Side-chain substitutions in a minibinder against a PIN domain

The target is a PIN domain-containing protein from Actinomycetota, possibly one domain of a longer chain: MADRPPERIAVSVVTIGELRLGVLAAEDGFVRAQRLRTLSRAEALDPLPVDGEVADAWARLSLSLRVADRRMPLNDSWIAATAMAHRIPVVSQDNDYDDVPGVMVLRV

The starting design is a helical minibinder of 78 residues: SNLSAKEQIEKLRKEFEKDPTKNEPRIIGELIKLLFTADEEEDRKKAKELINEIIDVLEEEHGYPGIILAGKLLKKFQ

Modelled complex:
């Protein structure tokens, strides 16, 4: 008897960092409280770390981008590398990850 | 005018069920927003359940992995 793991949604520790920055930068208490709730819920997903496999994927991605004379925002590149290392798609509402070598995108 | 989280989830469920292979990417985006921003735990649980159903379809019909990385999208909720 086997059950599927309940978590179908992952987040990167890099995203946790970005969410924490948003909490720290909030000047309005209502906004800060909302951002804290989002952060807490993201942390509950056991965020994926930047480990050796992610670092390897990041190095390979960075070289591919350099060879192609392309640039990618730094945090986006680490999120892409995390997706590559785990072989899972990145969810995106824009084209930031379009045509990134080795990255699957779920455009929402 | 503005729908509650509960009403939004029910609307999205009905939309998914009418055509399970259409608009599921957009529906996933809306549900992820509700999963992280809705006030009531019961509503967040319902959003999660529907996300899981849609991911099951993506996996079965389109060969997607059964897990997705939501990182960049969460930043937009701030």
């Amino acid at each position: 008897m086997a059950d599927r793991p309940p978590e179908r949604i992952a987040v990167s520790v890099v995203t946790i960092g970005e969410l924490r920055l948003g909490v720290l930068a909030a000047e309005d208490g209502f906004v800060r409280a909302q951002r804290l709730r989002t952060l807490s819920r993201a942390e509950a997903l056991d965020p994926l770390p930047v480990d050796g496999e992610v670092a390897d994927a990041w190095a390979r991605l960075s070289l591919s981008l350099r060879v192609a004379d392309r640039r990618m925002p730094l945090n986006d590149s680490w999120i892409a590398a995390t997706a590559m290392a785990h072989r899972i798609p990145v969810v995106s509402q824009d084209n930031d990850y379009d045509d990134v070598p080795g990255v699957m995108v779920l455009r929402v | 005018s503005n729908l509650s989280a509960k009403e939004q989830i029910e609307k999205l469920r009905k939309e998914f069920e009418k055509d399970p292979t259409k608009n599921e990417p957009r529906i996933i985006g809306e549900l992820i927003k509700l999963l992280f921003t809705a006030d009531e735990e019961e509503d967040r649980k319902k959003a999660k359940e529907l996300i899981n159903e849609i991911i099951d379809v993506l996996e079965e019909e389109h060969g997607y992995p059964g897990i997705i990385l939501a990182g960049k999208l969460l930043k937009k909720f701030q």

In the starting complex, the binder loop between helices 3 and 4 hydrogen-bonds to the target backbone at R8, A10, P89 and V91. The binder's helices meet nonpolar target residues such as I9, L45 and L106, and charged ones such as R8, E18 and R41. All structures here are models, and all binding effects are predicted from them rather than measured.

Each candidate is compared with the parent, the best design so far, and its substitutions are carried forward only if it improves on that parent. Substituted residues always belong to the binder, and the partners they touch to the target.

The first candidate is G66S+L73A. G66 bonds through its backbone to target R8, and L73 in helix 4 rests against V91 and Q93. Predicted affinity is much lower. S66 keeps the backbone bond, but A73 scarcely reaches either partner. Lost nonpolar contact is a plausible cause, although the serine may contribute.

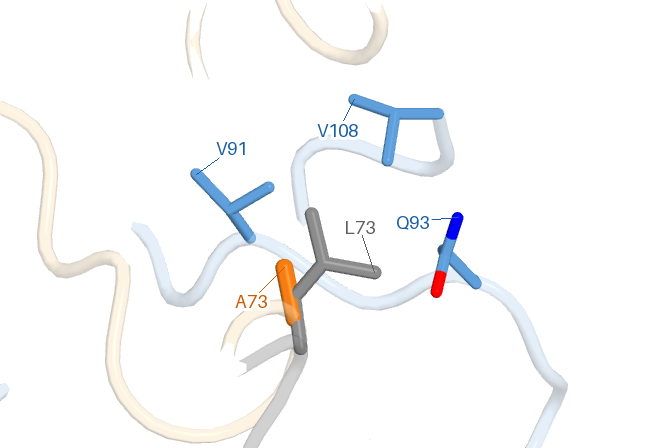
L73A beside target V91, Q93 and V108, with the old side chain gray, the new one orange and target residues blue. Throughout, dashed lines are the polar contacts of just the one model drawn; some don't hold up in repeat predictions, and the text doesn't count them.

In F36M+L58T, the helix 2 phenylalanine lies against target R41, A42 and L45, with a backbone bond to R41, while L58 only grazes L106. Predicted affinity is essentially unchanged. M36 keeps the bond and covers T38, R41 and A42, and T58 has no lasting contact. A flexible nonpolar chain apparently can stand in for the ring.

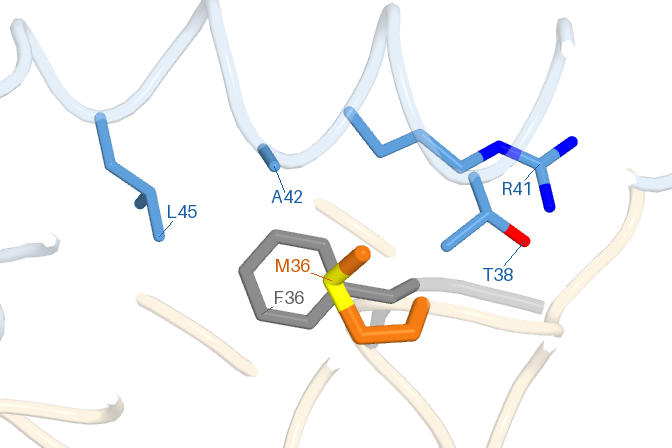
F36M with target T38, R41, A42 and L45.

A38Q+K75W replaces a loop alanine whose backbone bonds to target R41 and a helix 4 lysine that forms a salt bridge with E18. The pair is computed to be neutral. Q38 retains the bond, which needs no particular side chain, while W75 leaves E18 and just brushes Q93. The salt bridge seems dispensable here.

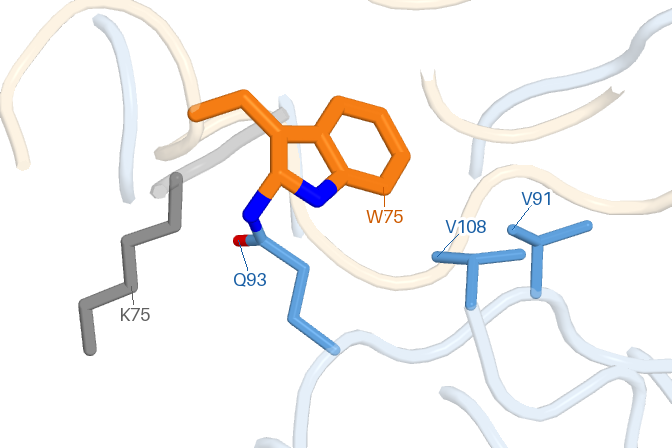
K75W with target V91, Q93 and V108, the old binder superposed on the new pose.

R26Q+K75Y changes the same lysine along with R26, which has no persistent target contact. Predicted affinity decreases. Y75 lies against target E18 without a salt bridge, and Q26 remains uninvolved. Since the tryptophan candidate loses that bridge at no evident cost, the contacts leave this decrease unexplained.

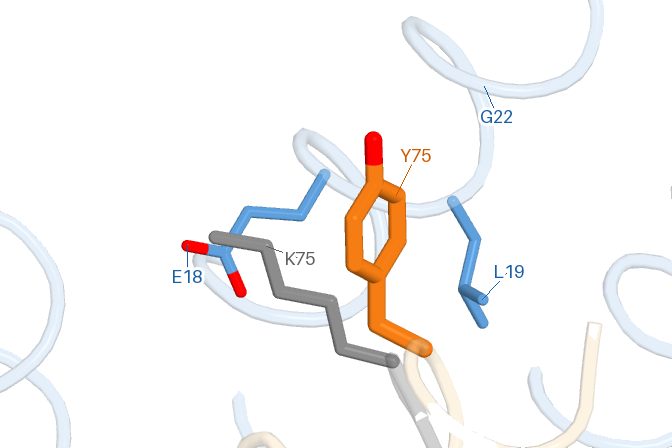
K75Y with target E18, L19 and G22.

I32M+N52S alters a helix 2 residue touching target V91 and a helix 3 residue lying against R8. Predicted affinity is higher, and this candidate becomes the parent. M32 reaches I9 as well as V91, and S52 hydrogen-bonds to R8 through both backbone and side chain. Either the longer nonpolar chain or the small hydroxyl-bearing one could account for the gain.

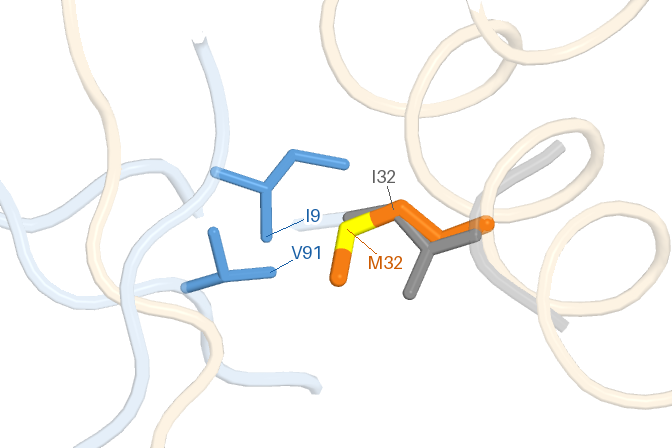
I32M with target I9 and V91.

R26V+F36D follows. In this parent R26 grazes target V108, and F36 still covers R41, A42 and L45. Predicted affinity falls sharply. Neither new residue holds a contact, the binder shifts, and its P25 and I28 leave target L106. Despite the opposite charges, D36 does not pair with R41, suggesting that this patch needs a nonpolar partner.

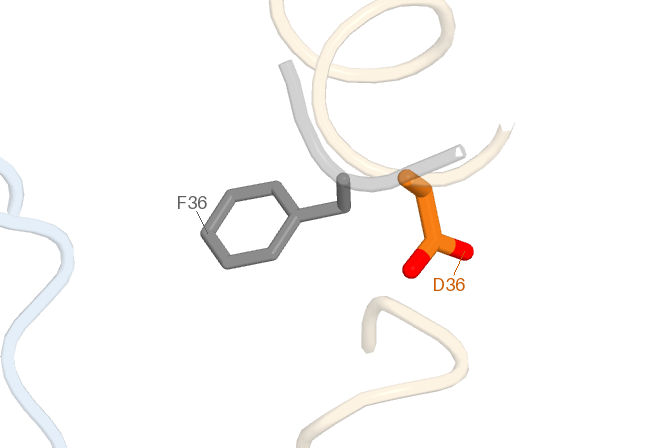
F36D, the old binder superposed on the new pose, with no target residue near enough to draw.

D56G+G66D changes two partners of target R8: D56 in helix 3 forms a salt bridge with it, and G66 a backbone bond. The combination is computed to be unfavorable. G56 loses contact, and D66 keeps the backbone bond without replacing the bridge. The lost charge pair may be responsible, as may glycine's tendency to loosen a helix.

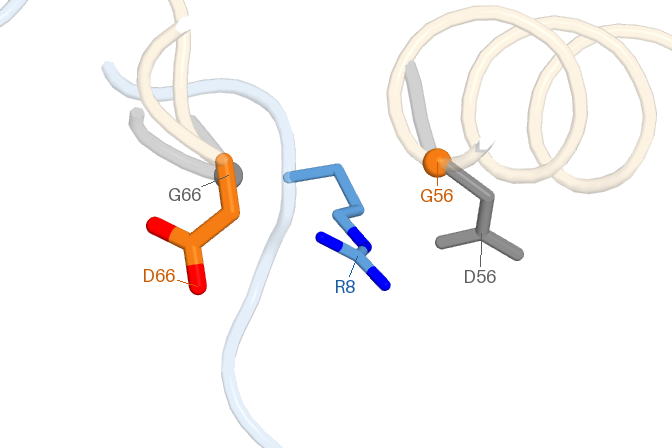
G66D and D56G with target R8.

In M32Q+I67K, the methionine spans target I9 and V91, and the loop isoleucine touches R8, I9, A10 and I88. Predicted affinity is lower. Q32 only skims V91, while K67 adds E7 but gives up I9, and binder S52 loses its bonds to R8. Two polar residues are probably a poor cover for this largely nonpolar surface.

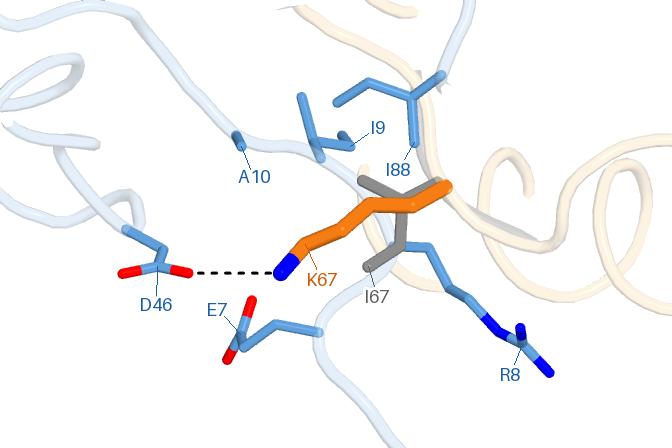
I67K with target E7, R8, I9, A10, D46 and I88.

M32L+S52Y revisits the methionine on target I9 and V91 and the serine bonded to R8. No appreciable change in affinity is predicted. L32 keeps both partners, while Y52 lies along R8 and I9 and hydrogen-bonds to E7 and the R8 backbone. Position 52 evidently has room for a large residue, and leucine appears adequate at 32.

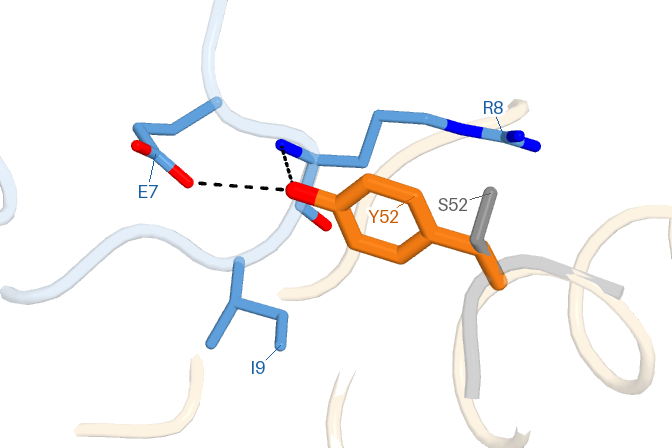
S52Y with target E7, R8 and I9.

F36D+L74M replaces the phenylalanine on target R41, A42 and L45 and a helix 4 leucine touching T15 and L19. It is computed to be strongly unfavorable. Both positions lose their contacts and the binder again shifts. Two large losses with different accompanying substitutions point toward D36, though neither isolates it.

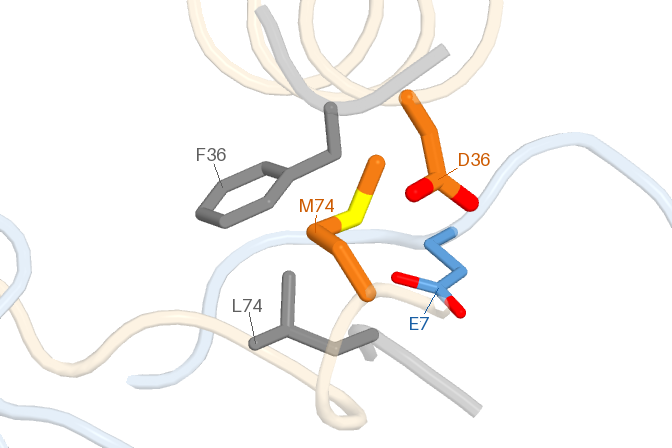
F36D and L74M with target E7, the old binder superposed on the new pose.

P25Y+M32V changes two helix 2 residues, the proline against target L106 and V108 and the methionine against I9 and V91. Predicted affinity decreases. Y25 retains only L106, and V32 hardly reaches I9. Valine may be too short for a gap that methionine and leucine span, though the lost proline contact could also matter.

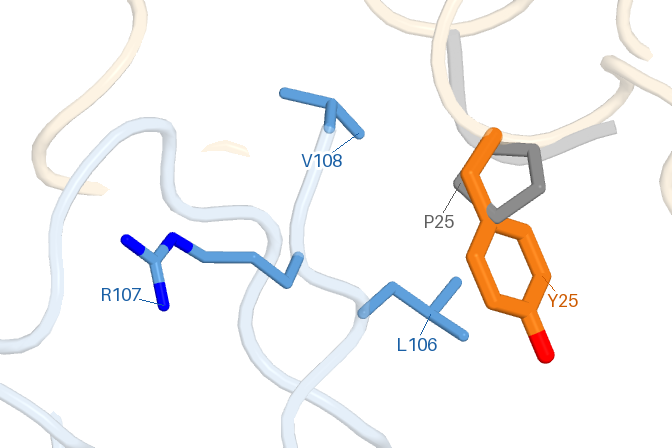
P25Y with target L106, R107 and V108.

K76H+Q78Y acts on the binder's C-terminal end. K76 grazes target Q93, while Q78 touches L19, R35 and T38 and bonds to the backbone of the first two. Predicted affinity stays level. H76 settles against Q93, and Y78 preserves the glutamine's contacts and adds G22. Extra contact at this edge seems to bring little.

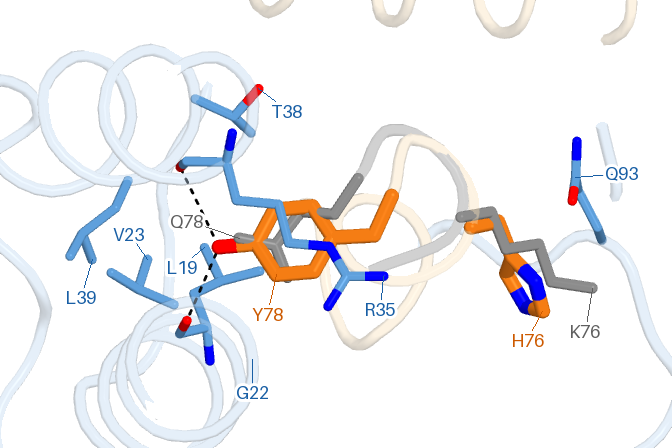
Q78Y and K76H with target L19, G22, R35, T38 and Q93.

F36V+G66P replaces the ring on target R41, A42 and L45 and the glycine bonded to R8. The computed effect is negligible. V36 touches T38 and R41, both backbone bonds survive, and binder L74 now reaches target A42. Position 36 thus appears to depend more on nonpolar character than on size, and position 66 need not be glycine.

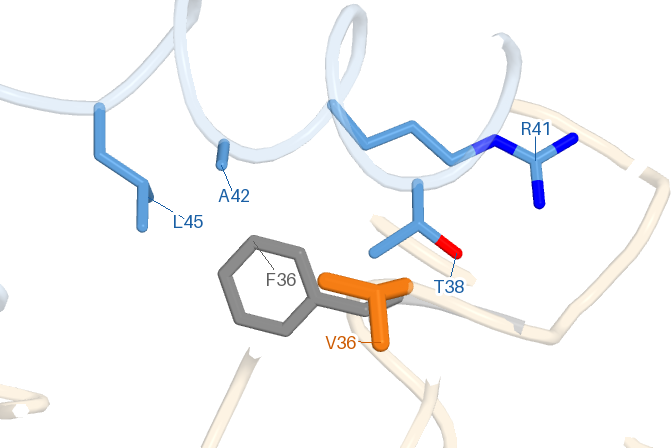
F36V with target T38, R41, A42 and L45.

In I28L+L73F, the helix 2 isoleucine touches target L106, and the leucine in this parent rests on Q93. Predicted affinity is comparable to the parent's. L28 keeps L106, and F73 extends over V91, Q93 and V108. Binder P25 and I68 meanwhile lose L106, and P25 also V108, which may offset the ring's wider reach.

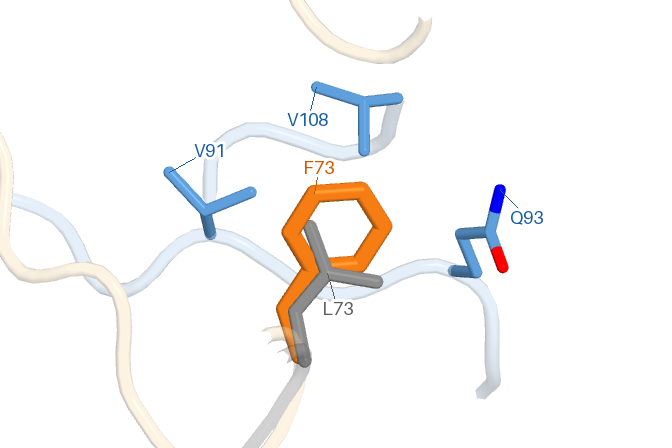
L73F with target V91, Q93 and V108.

D39E+I67V changes two loop residues, an aspartate that grazes target R41 and the isoleucine on R8, I9, A10 and I88. Predicted affinity holds steady. E39 makes no lasting contact, and V67 retains R8 and I88. A smaller nonpolar residue seems sufficient at 67 in this pose.

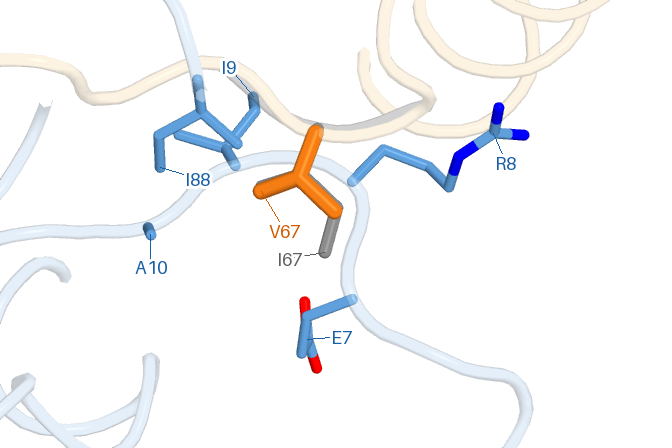
I67V with target E7, R8, I9, A10 and I88.

L69I+K76S involves a loop leucine seated among target A10, V11, T82, A83 and I88, with backbone bonds to P89 and V91, and the lysine that grazes Q93. Predicted affinity is lower. S76 gains a hydrogen bond to Q93, but I69, while keeping its backbone bonds, loses A10 and V11. Branching nearer the backbone probably suits this pocket less well.

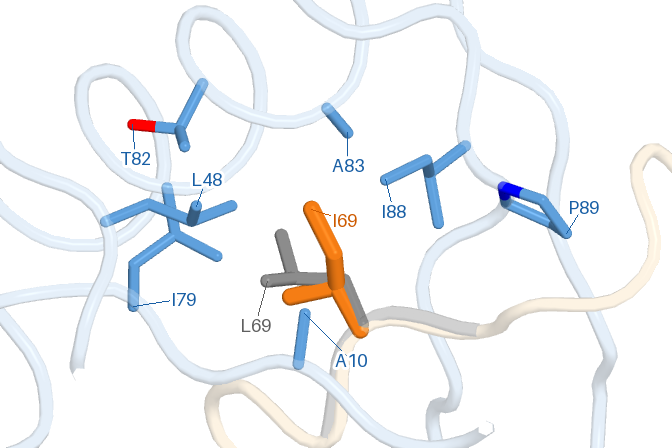
L69I with target A10, I79, T82, A83, I88 and P89.

A38L+L69D changes that pocket leucine together with the alanine bonded to target R41. The pair is computed to be unfavorable. Backbone bonds persist at both positions, but D69 gives up the leucine's side-chain partners and rests only on V90. A short, charged group is likely a poor replacement in a mostly nonpolar pocket.

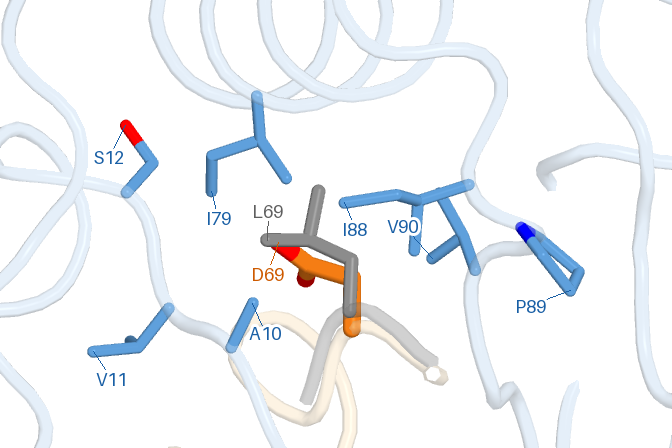
L69D with target A10, V11, S12, I79, I88, P89 and V90.

In E60K+G71P, the helix 3 glutamate has no persistent target contact, and the glycine at the start of helix 4 only brushes T15, I79, V90 and V91. Predicted affinity increases, and the candidate becomes the parent. K60 remains uninvolved, whereas P71 sits against T15, E18 and I79.

The binder also shifts, and its loop slips by one residue. I67 takes over the backbone bonds to target R8 and A10, and I68 inherits those to P89 and V91 along with much of the pocket. Binder S52 loses its bonds to R8, and M32 leaves V91. Proline plausibly fills empty space and stiffens the start of the helix, although a contribution from the charge reversal cannot be excluded.

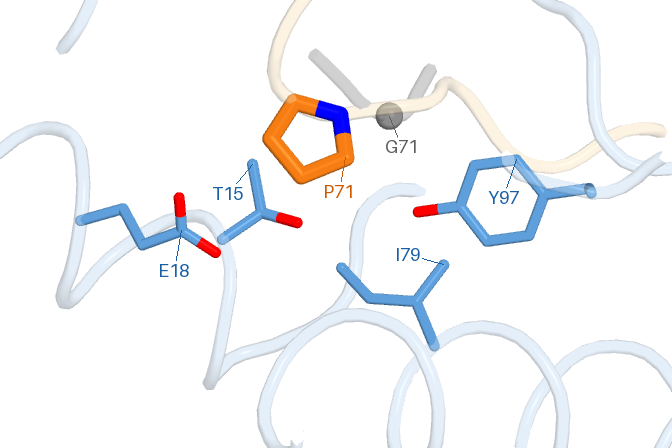
G71P with target T15, E18, I79 and Y97, the old binder superposed on the new pose.

This design, I32M+N52S+E60K+G71P, is the best overall, with a confidently modelled interface and a predicted affinity far higher than that of the start. Its sequence is: SNLSAKEQIEKLRKEFEKDPTKNEPRIIGELMKLLFTADEEEDRKKAKELISEIIDVLEKEHGYPGIILAPKLLKKFQ

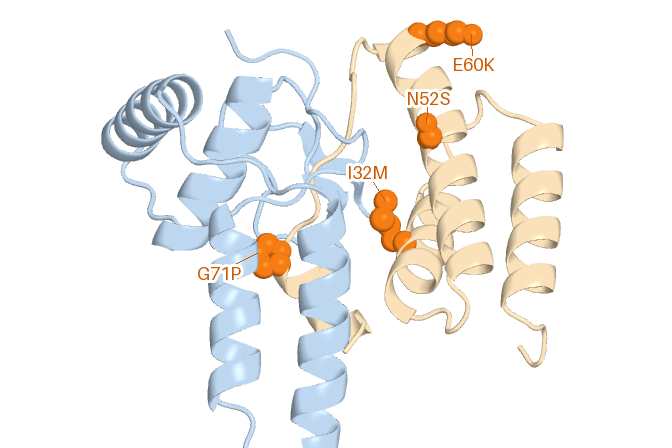
The final complex, with the target pale blue, the binder pale orange and side chains that differ from the start as orange spheres.

For this target, the predictions favor an extended binder loop, here residues 67 to 70, that pairs with the target backbone at R8, A10, P89 and V91. It should place a nonpolar side chain in the pocket formed by target A10, T82, A83 and I88. Leucine 69 does this in the earlier pose, where candidates with isoleucine or aspartate fare worse, and I68 does so in the final one. Proline at 71, facing target T15 and I79, accompanies that rearrangement.

Around the loop, the models favor methionine or leucine at binder position 32 against target I9, a nonpolar residue at 36 beside R41, and leucine or phenylalanine at 73 over V91 and Q93. The best design also keeps acidic residues at 56 and 59 against target R8, whereas added bulk at 52 and 78 brings no predicted gain. The predictions argue most strongly against aspartate at 36 and the G66S+L73A pair, and also against short or polar residues at 32 and a charge in the pocket. Because every candidate carries two substitutions, each single-position preference remains an inference.